Designing an antibody Fv against glycine cleavage system H protein

The starting design is an antibody Fv whose VH and VL chains sit mainly against the C-terminal region of glycine cleavage system H protein. Nothing here has been assayed: the structures and all effects on binding are computed predictions.

Target sequence: MLLPKELKYSAEHEWVKAEGTRARIGITDFAQSELGDIVFIELPEVGDEVTAGEAFGSIESVKTVSDLYSPVTGQVVEVNKELEDNLEWVNESPYEKGWMIVVEMSDPSELERLLSAEEYEAKYKKD

Starting design: VH: QVQLVQSGAEVKKPGASVKVSCKAFGYTSDDYLFHWVRQAPGQGLEWVGWISFEDDETNYAQKFQGRVTMTRDTSISTAYMELSRLRSDDTAVYYCARPDPDFPGKTIWGQGTMVTVSS VL: DIQMTQSPSSVSASVGDRVTIACRASESVYNFLNWYQQRPGKAPQLLIYADDLLVSGVPSRFSGSGSGTDFTLTINSLQPEDFATYYCQQIYSGSWTFGGGTKLEIK

Folding the sequences together gives this model.
Amino acid sequence: MLLPKELKYSAEHEWVKAEGTRARIGITDFAQSELGDIVFIELPEVGDEVTAGEAFGSIESVKTVSDLYSPVTGQVVEVNKELEDNLEWVNESPYEKGWMIVVEMSDPSELERLLSAEEYEAKYKKD
Amino acid sequence: QVQLVQSGAEVKKPGASVKVSCKAFGYTSDDYLFHWVRQAPGQGLEWVGWISFEDDETNYAQKFQGRVTMTRDTSISTAYMELSRLRSDDTAVYYCARPDPDFPGKTIWGQGTMVTVSS
Amino acid sequence: DIQMTQSPSSVSASVGDRVTIACRASESVYNFLNWYQQRPGKAPQLLIYADDLLVSGVPSRFSGSGSGTDFTLTINSLQPEDFATYYCQQIYSGSWTFGGGTKLEIK
């Protein structure tokens, strides 16, 4: 299972990179593999508020539609607009080109709720 | 491995102030908070507040608003908690605690600092 | 604040027994619940975090379960070193709250 060690992970299969007071967010390689080929994504706009544990957008694959859940609370300060024309980046490059939003965190204690790569793997590893 | 080492026990009179320190060893990240928790003799655990090393933001439990001040010195990886206008019911062991830098849900605790307030 | 209600406040049990300790939150804390063991004169020791993840070195006879508002710590086949006070803690809110504790005593 591909899980960069410098990232932290939610139970809803989002990864988080803390960048000072900001958090960069996308979905894990495991999540994209379970979804399959992405055909549509709906992301918030810069300036929108997101709340930890609530949906910030949605993602549609050939199999299903799923909500994208925010791991943190705050204001969206960046959105990856290139994903609209490059949906395959979510499948092919989930940790690099496939990032989705950046949030200016209003509650930094929410980072304490995230999992390490090892903990995430332990919960979702299949043998 | 991160270790939190706290300052030594204090004995104070009512009305005085106390400042407890908590130094982190083996640490590197400023992204997580330092929490303070106290436990009066024979009692449960009571959260006092947290301080962010990233930007000095604080959040105090309502009970301690106006009497507690938390500060930090990032150059020596040290958090401080100062409690003023001490009362006898402030007698407790004061712990600092923070997330493990690699496992954020795992909380690392200092050894505790006994503060005794007696007339 | 999120109130954490722990029950029972004390329990008497024998070595080899199975014990369960309950923790209820006043609102959903999802799976952001920790369990601590505290021996007299010592700092709390984390046993379980994120509801059901065992800290490395904690014996497998300890397990956590539940979600939302209702959580359980289970100790299978009690050992002499397990007689201590146990606390639950929510970390969903950065304003941490703890259960009142459950003292586990030898019968």
């Amino acid at each position: 299972m591909l899980l960069p060690k410098e990232l932290k992970y939610s139970a809803e299969h989002e990864w988080v990179k803390a960048e000072g007071t900001r958090a960069r967010i996308g979905i894990t390689d495991f999540a994209q593999s379970e979804l399959g080929d992405i055909v549509f994504i709906e992301l918030p706009e810069v300036g929108d508020e997101v709340t930890a544990g609530e949906a910030f957008g949605s993602i549609e694959s050939v199999k299903t539609v799923s909500d994208l859940y925010s791991p943190v609370t705050g204001q969206v300060v960046e959105v990856n607009k290139e994903l609209e024309d490059n949906l395959e980046w979510v499948n092919e490059s989930p940790y690099e080109k496939g990032w989705m939003i950046v949030v200016e965190m209003s509650d930094p204690s929410e980072l304490e709720r995230l999992l390490s790569a090892e903990e995430y793997e332990a919960k979702y590893k299949k043998d | 491995q991160v270790q939190l080492v706290q300052s030594g026990a204090e004995v104070k009179k009512p009305g005085a102030s106390v400042k407890v320190s908590c130094k982190a060893f083996g640490y590197t990240s400023d992204d997580y908070l330092f929490h303070w928790v106290r436990q009066a003799p024979g009692q449960g655990l009571e959260w006092v507040g947290w301080i962010s090393f990233e930007d000095d933001e604080t959040n105090y439990a309502q009970k301690f608003q106006g009497r507690v001040t938390m500060t930090r010195d990032t150059s020596i990886s040290t958090a401080y908690m100062e409690l003023s206008r001490l009362r006898s019911d402030d007698t407790a062991v004061y712990y600092c605690a923070r997330p493990d830098p690699d496992f954020p849900g795992k909380t690392i605790w200092g050894q505790g600092t006994m503060v005794t307030v007696s007339s | 604040d999120i109130q954490m209600t722990q029950s029972p406040s004390s329990v008497s049990a024998s070595v080899g027994d199975r014990v369960t300790i309950a923790c209820r939150a006043s609102e959903s804390v999802y799976n952001f619940l920790n369990w601590y063991q505290q021996r007299p004169g010592k700092a709390p020791q984390l046993l379980i975090y994120a509801d059901d993840l065992l800290v490395s070195g904690v014996p497998s006879r300890f397990s956590g379960s539940g979600s939302g508002t209702d959580f359980t710590l289970t100790i299978n086949s009690l050992q002499p070193e397990d007689f201590a006070t146990y606390y639950c803690q929510q970390i969903y809110s950065g304003s941490w709250t703890f259960g009142g504790g459950t003292k586990l005593e030898i019968k």

Binder residues are marked VH or VL, and all others belong to the target. Numbering runs sequentially along each chain and follows no antibody scheme.

At the centre, VH His35 hydrogen-bonds to Glu112 on a target helix, while VL Phe32 and VL Tyr92 lie against neighbouring Arg113. On one side, CDR-H2 reaches Pro108 and the Gly20–Thr21 loop. On the other, CDR-H3 and CDR-L2 meet a charged helix carrying Glu118, Glu119 and Lys123.

1. VL F32Y adds a hydroxyl to the CDR-L1 ring resting against Arg113. If this change goes ahead, the working design, for now the starting one, is predicted to remain the better binder. The variant cannot be placed reliably on the target, so contacts offer no explanation.

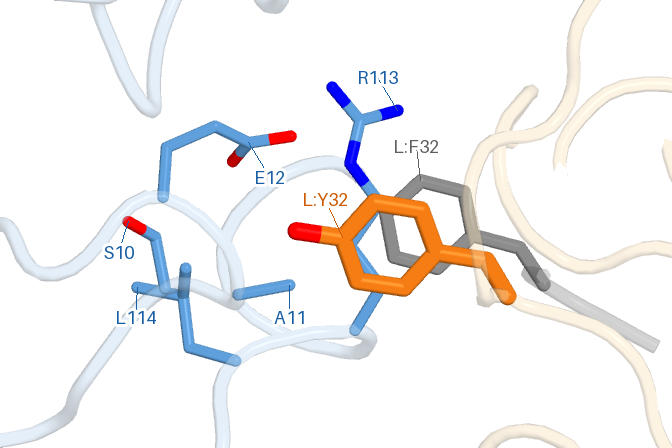
VL F32Y near target Arg113 and Leu114, with the old side chain gray, the new one orange and target residues blue. These views use one predicted model apiece and draw its polar contacts as dashes; a bond that most other predictions lack is treated as absent in the text.

2. VH F103R puts a positive charge in CDR-H3, where the ring touches Ser116, Glu118 and Glu119. Owing to this change, the modelled complex weakens greatly. Arginine looks a natural partner for the glutamates, but no dependable pose emerges to show whether it reaches them.

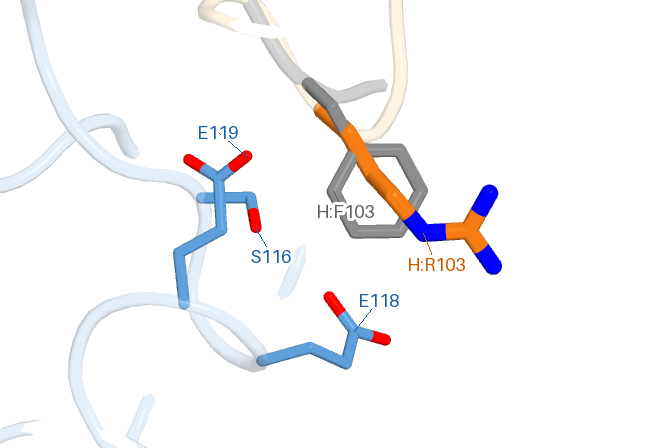
VH F103R with target Ser116, Glu118 and Glu119.

3. VH D102A trims a CDR-H3 residue that grazes Lys8 and Ser116, while VL Y92R replaces a CDR-L3 tyrosine that lies against Arg113 and makes a backbone hydrogen bond to it. The predicted verdict is an impaired binder. Arginine beside Arg113 could be repulsive, but the placement is uncertain and either change may be responsible.

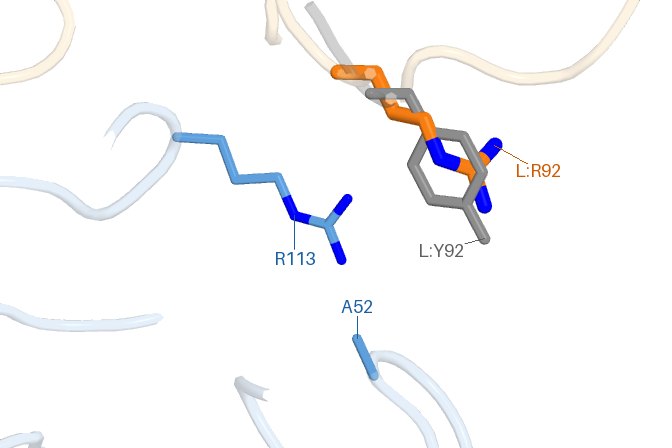
VL Y92R with target Ala52 and Arg113.

4. VL W96Y shrinks a CDR-L3 aromatic that only brushes Glu112. Make this swap, and the working design is expected to bind far better than the variant. No trustworthy pose results. Perhaps the tryptophan supports the binder's own loops, a role that target contacts would not reveal.

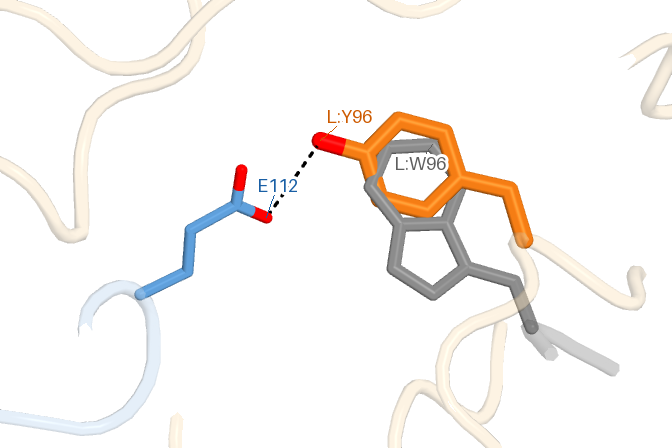
VL W96Y with target Glu112.

5. VH S29F and VH T107M enlarge residues in CDR-H1 and CDR-H3, neither in steady contact with the target. With both changes, the computed complex weakens. Its geometry is too uncertain to suggest why.

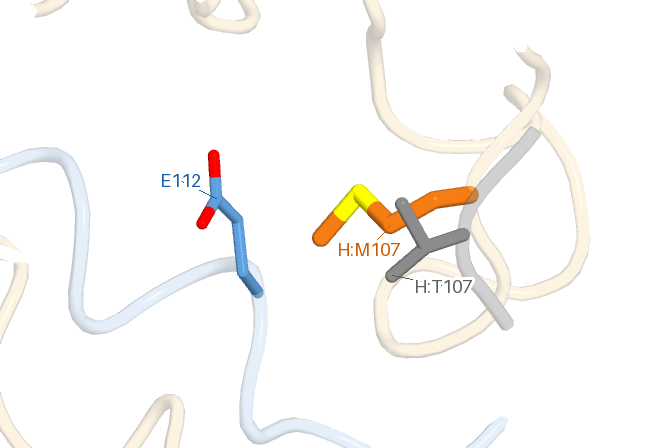
VH T107M with target Glu112.

6. VH S52Y replaces a CDR-H2 serine with no lasting target contact, and VL N31D adds a charge where CDR-L1 skims Lys123. The prediction for this variant is an improved binder, and it becomes the working design. VH Tyr52 hydrogen-bonds to the Gly20 backbone and rests on Pro108, while VL Asp31 forms a salt bridge with Lys123. Longer reach and complementary charge are both plausible gains, but this trial cannot separate them.

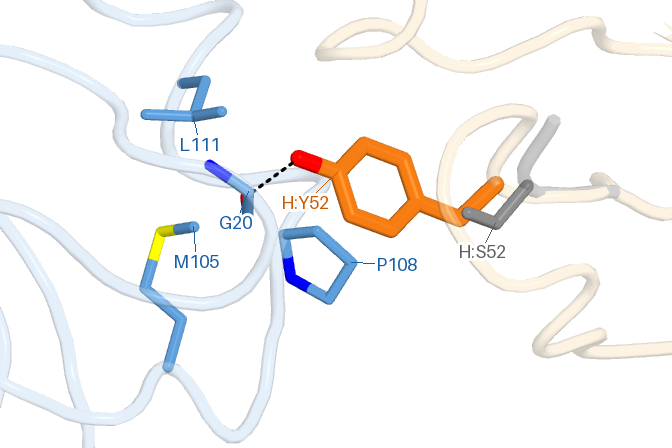
VH S52Y with target Gly20, Met105, Pro108 and Leu111.

7. VH E54Y exchanges a CDR-H2 acid, currently touching Gly20, for an aromatic. With this change in place, the working design is predicted to be outperformed, so the tyrosine stays. It covers both Gly20 and Thr21, probably because a flat ring fits well against a loop where glycine leaves the backbone exposed.

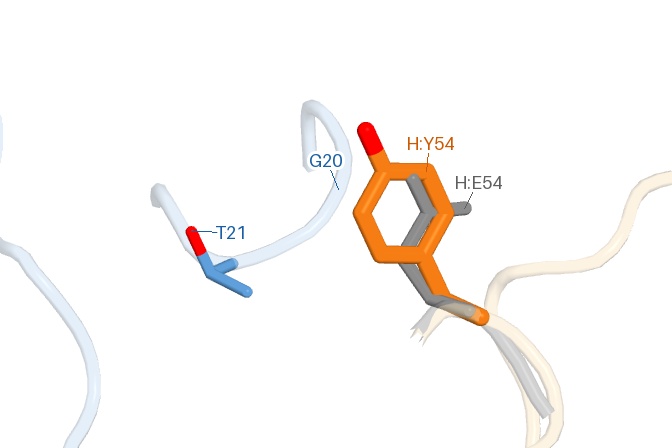
VH E54Y with target Gly20 and Thr21.

8. VH H35R replaces the histidine hydrogen-bonded to Glu112, and VL D52Q neutralizes an aspartate paired with Lys123. As a result, the modelled complex weakens. VH Arg35 gains a salt bridge to Glu112, but VL Gln52 lets go of Lys123, and other VH residues lose contacts with Pro108, Ser109 and Leu114. The lost charge pair, crowding by arginine, or both may outweigh the new bridge.

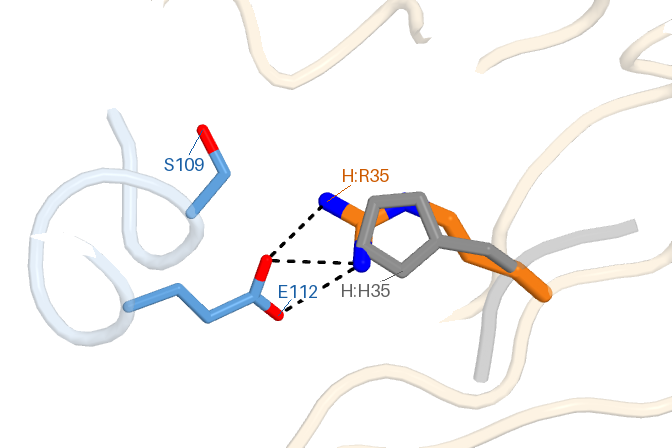
VH H35R with target Ser109 and Glu112.

9. VH F103R replaces a ring now lying against Glu119, and VL I91Y enlarges a CDR-L3 residue that just reaches Glu112 and Arg113. The computed verdict is a better binder, and both changes carry forward. VH Arg103 forms salt bridges with Glu118 and Glu119, VL Tyr91 presses against Glu112, and VH Gly105 gains a backbone-to-backbone hydrogen bond with Glu112. Since the same arginine fares badly alone in trial 2, its value seems to depend on context, whether VL Tyr91 or the changes kept earlier.

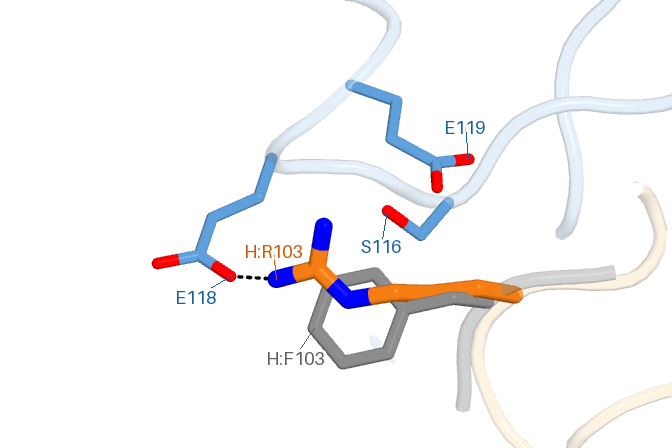
VH F103R with target Ser116, Glu118 and Glu119.

10. VH Y52S removes the tyrosine contacting Gly20 and Pro108, and VH P104N replaces a CDR-H3 proline nestled against Lys8, Glu112 and Leu114. If both go ahead, the working design is predicted to remain much the better binder. VH Ser52 loses steady contact and VH Asn104 merely grazes Glu119. The VH Gly105 hydrogen bond and some packing around Glu119 also vanish, suggesting that proline's rigid ring holds the loop in shape, though its effect is not isolated.

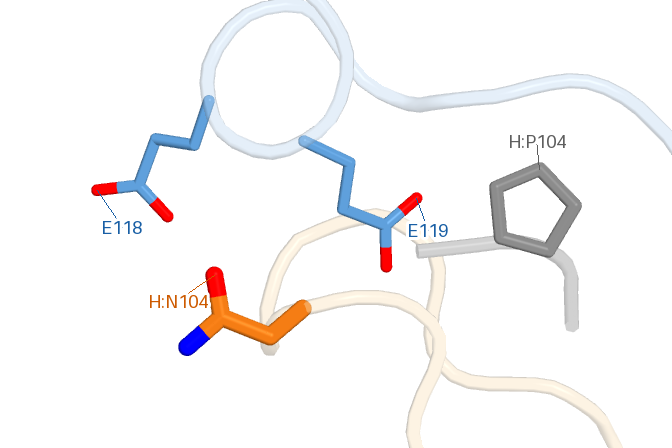
VH P104N with target Glu118 and Glu119, the old binder overlaid on the new pose.

11. VH Y54W enlarges the ring over Gly20 and Thr21, and VH D55E lengthens the adjacent acid touching Thr21. Owing to this pair, the predicted complex weakens. VH Glu55 still touches Thr21, but VH Trp54 keeps only Gly20, so the larger ring may fit this loop less well.

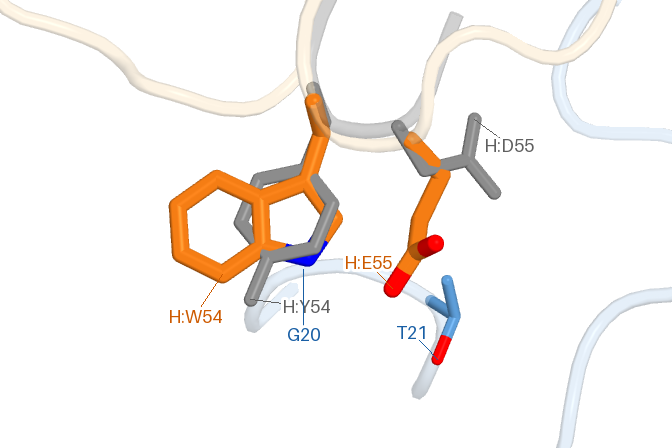
VH Y54W and VH D55E with target Gly20 and Thr21.

12. VH Y54S swaps that same ring over Gly20 and Thr21 for a small polar side chain. The model's verdict is a poorer binder. Serine reaches only Gly20, like the glutamate replaced in trial 7 and the tryptophan in trial 11. Tyrosine's advantage therefore probably lies in covering both residues.

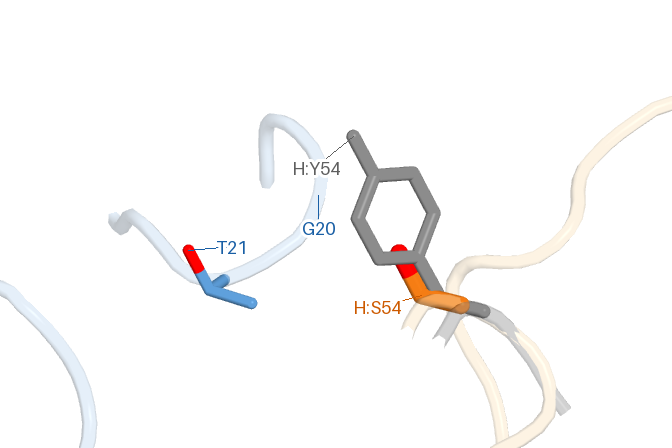
VH Y54S with target Gly20 and Thr21.

13. VH D55G removes a side chain touching Thr21, and VL G94Q adds one where CDR-L3 brushes Ser109. Make both changes, and the working design is expected to stay far ahead. VL Gln94 hydrogen-bonds to Asp107, and VH Tyr52 gains Met105 and Leu111. However, CDR-H2 largely releases Thr21, and VH Pro104 and VH Gly105 lose Glu112. Adding or removing glycine alters backbone freedom, so either change might shift the fit at the expense of the centre.

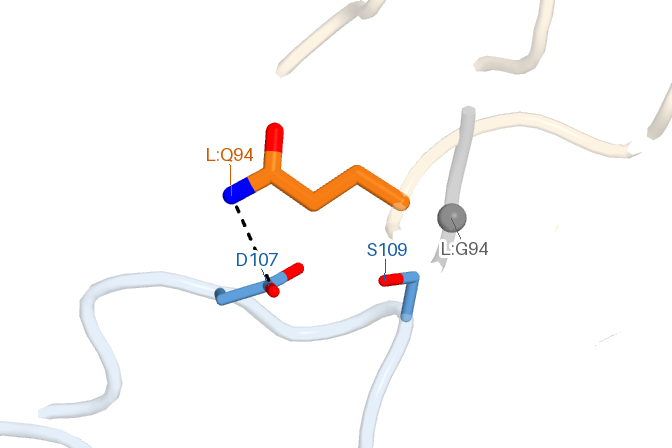
VL G94Q with target Asp107 and Ser109.

14. VH G105L adds bulk to the CDR-H3 glycine whose backbone bonds to that of Glu112. In consequence, the modelled complex weakens sharply. Leucine touches Leu115 and Glu119, but the hydrogen bond disappears and VH Pro104 loses Glu112 and Leu114. Having no side chain probably lets glycine bring the loop close enough to bond.

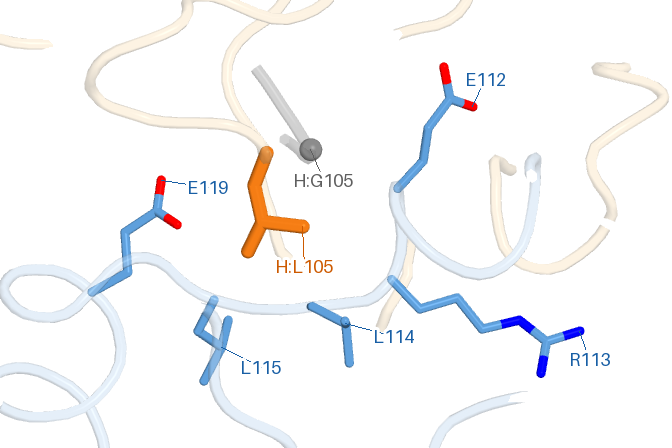
VH G105L with target Glu112, Leu114, Leu115 and Glu119.

15. VL L53K puts a charge where a CDR-L2 leucine lies against Glu119 and Lys123. The predicted verdict is a severely impaired binder. The lysine finds no steady partner, and the VH Gly105 bond is lost, although VH Pro101 gains a backbone hydrogen bond to Lys8. Leucine likely suits the hydrocarbon stems of these charged target residues, whereas lysine may be repelled by Lys123.

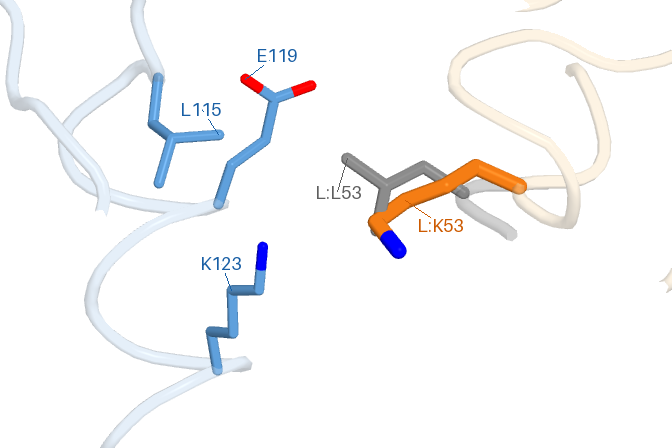
VL L53K with target Leu115, Glu119 and Lys123.

16. VH Y52S removes the tyrosine at Gly20 and Pro108, while VH R103N replaces the arginine bridging Glu118 and Glu119. If these go ahead, the working design is predicted to be roughly matched, so it stays as it is. VH Ser52 makes no steady contact and CDR-H2 loses other packing, but VH Asn103 hydrogen-bonds to Ser116 and Glu119. These neutral bonds may compensate for the losses. The result also points toward VH P104N as the main cost in trial 10.

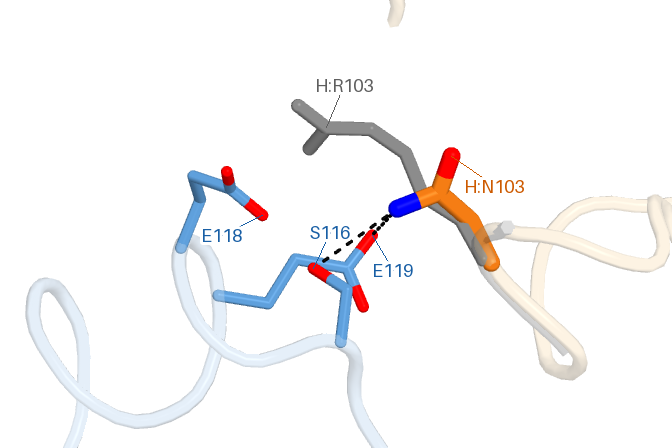
VH R103N with target Ser116, Glu118 and Glu119.

The best design overall comes from trial 9 and carries VH S52Y, VH E54Y, VH F103R, VL N31D and VL I91Y. It is predicted to bind far better than the start, with a confidently modelled interface.

Final design: VH: QVQLVQSGAEVKKPGASVKVSCKAFGYTSDDYLFHWVRQAPGQGLEWVGWIYFYDDETNYAQKFQGRVTMTRDTSISTAYMELSRLRSDDTAVYYCARPDPDRPGKTIWGQGTMVTVSS VL: DIQMTQSPSSVSASVGDRVTIACRASESVYDFLNWYQQRPGKAPQLLIYADDLLVSGVPSRFSGSGSGTDFTLTINSLQPEDFATYYCQQYYSGSWTFGGGTKLEIK

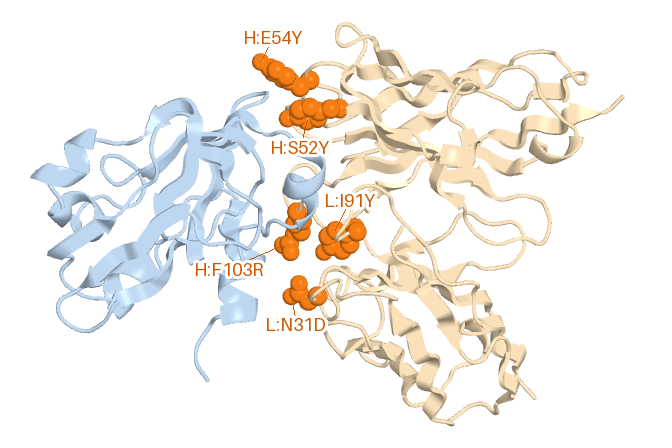
The whole final complex, with the target pale blue, the binder pale orange and side chains that differ from the start as orange spheres.

For this target, the predictions favor a close fit around Glu112: histidine at VH 35 for a hydrogen bond, proline at VH 104 for packing, and glycine at VH 105 for backbone contact. Nearby, they favor keeping the aromatics VL Phe32, VL Tyr91, VL Tyr92 and VL Trp96, although the two tyrosines are only tested in paired changes.

Along the charged helix, the favored arrangement is an acid at VL 31 for Lys123, leucine at VL 53, and a hydrogen-bond donor at VH 103, either arginine or apparently asparagine, given suitable surroundings. At the Gly20–Thr21 loop, tyrosine is the best residue tried at VH 54, while VH Tyr52 adds contacts but may be dispensable.

The predictions argue against bulk at VH 105, lysine at VL 53, and assuming that one aromatic can stand in for another. They also disfavor gaining contacts at the edge while loosening CDR-H3's hold on Glu112.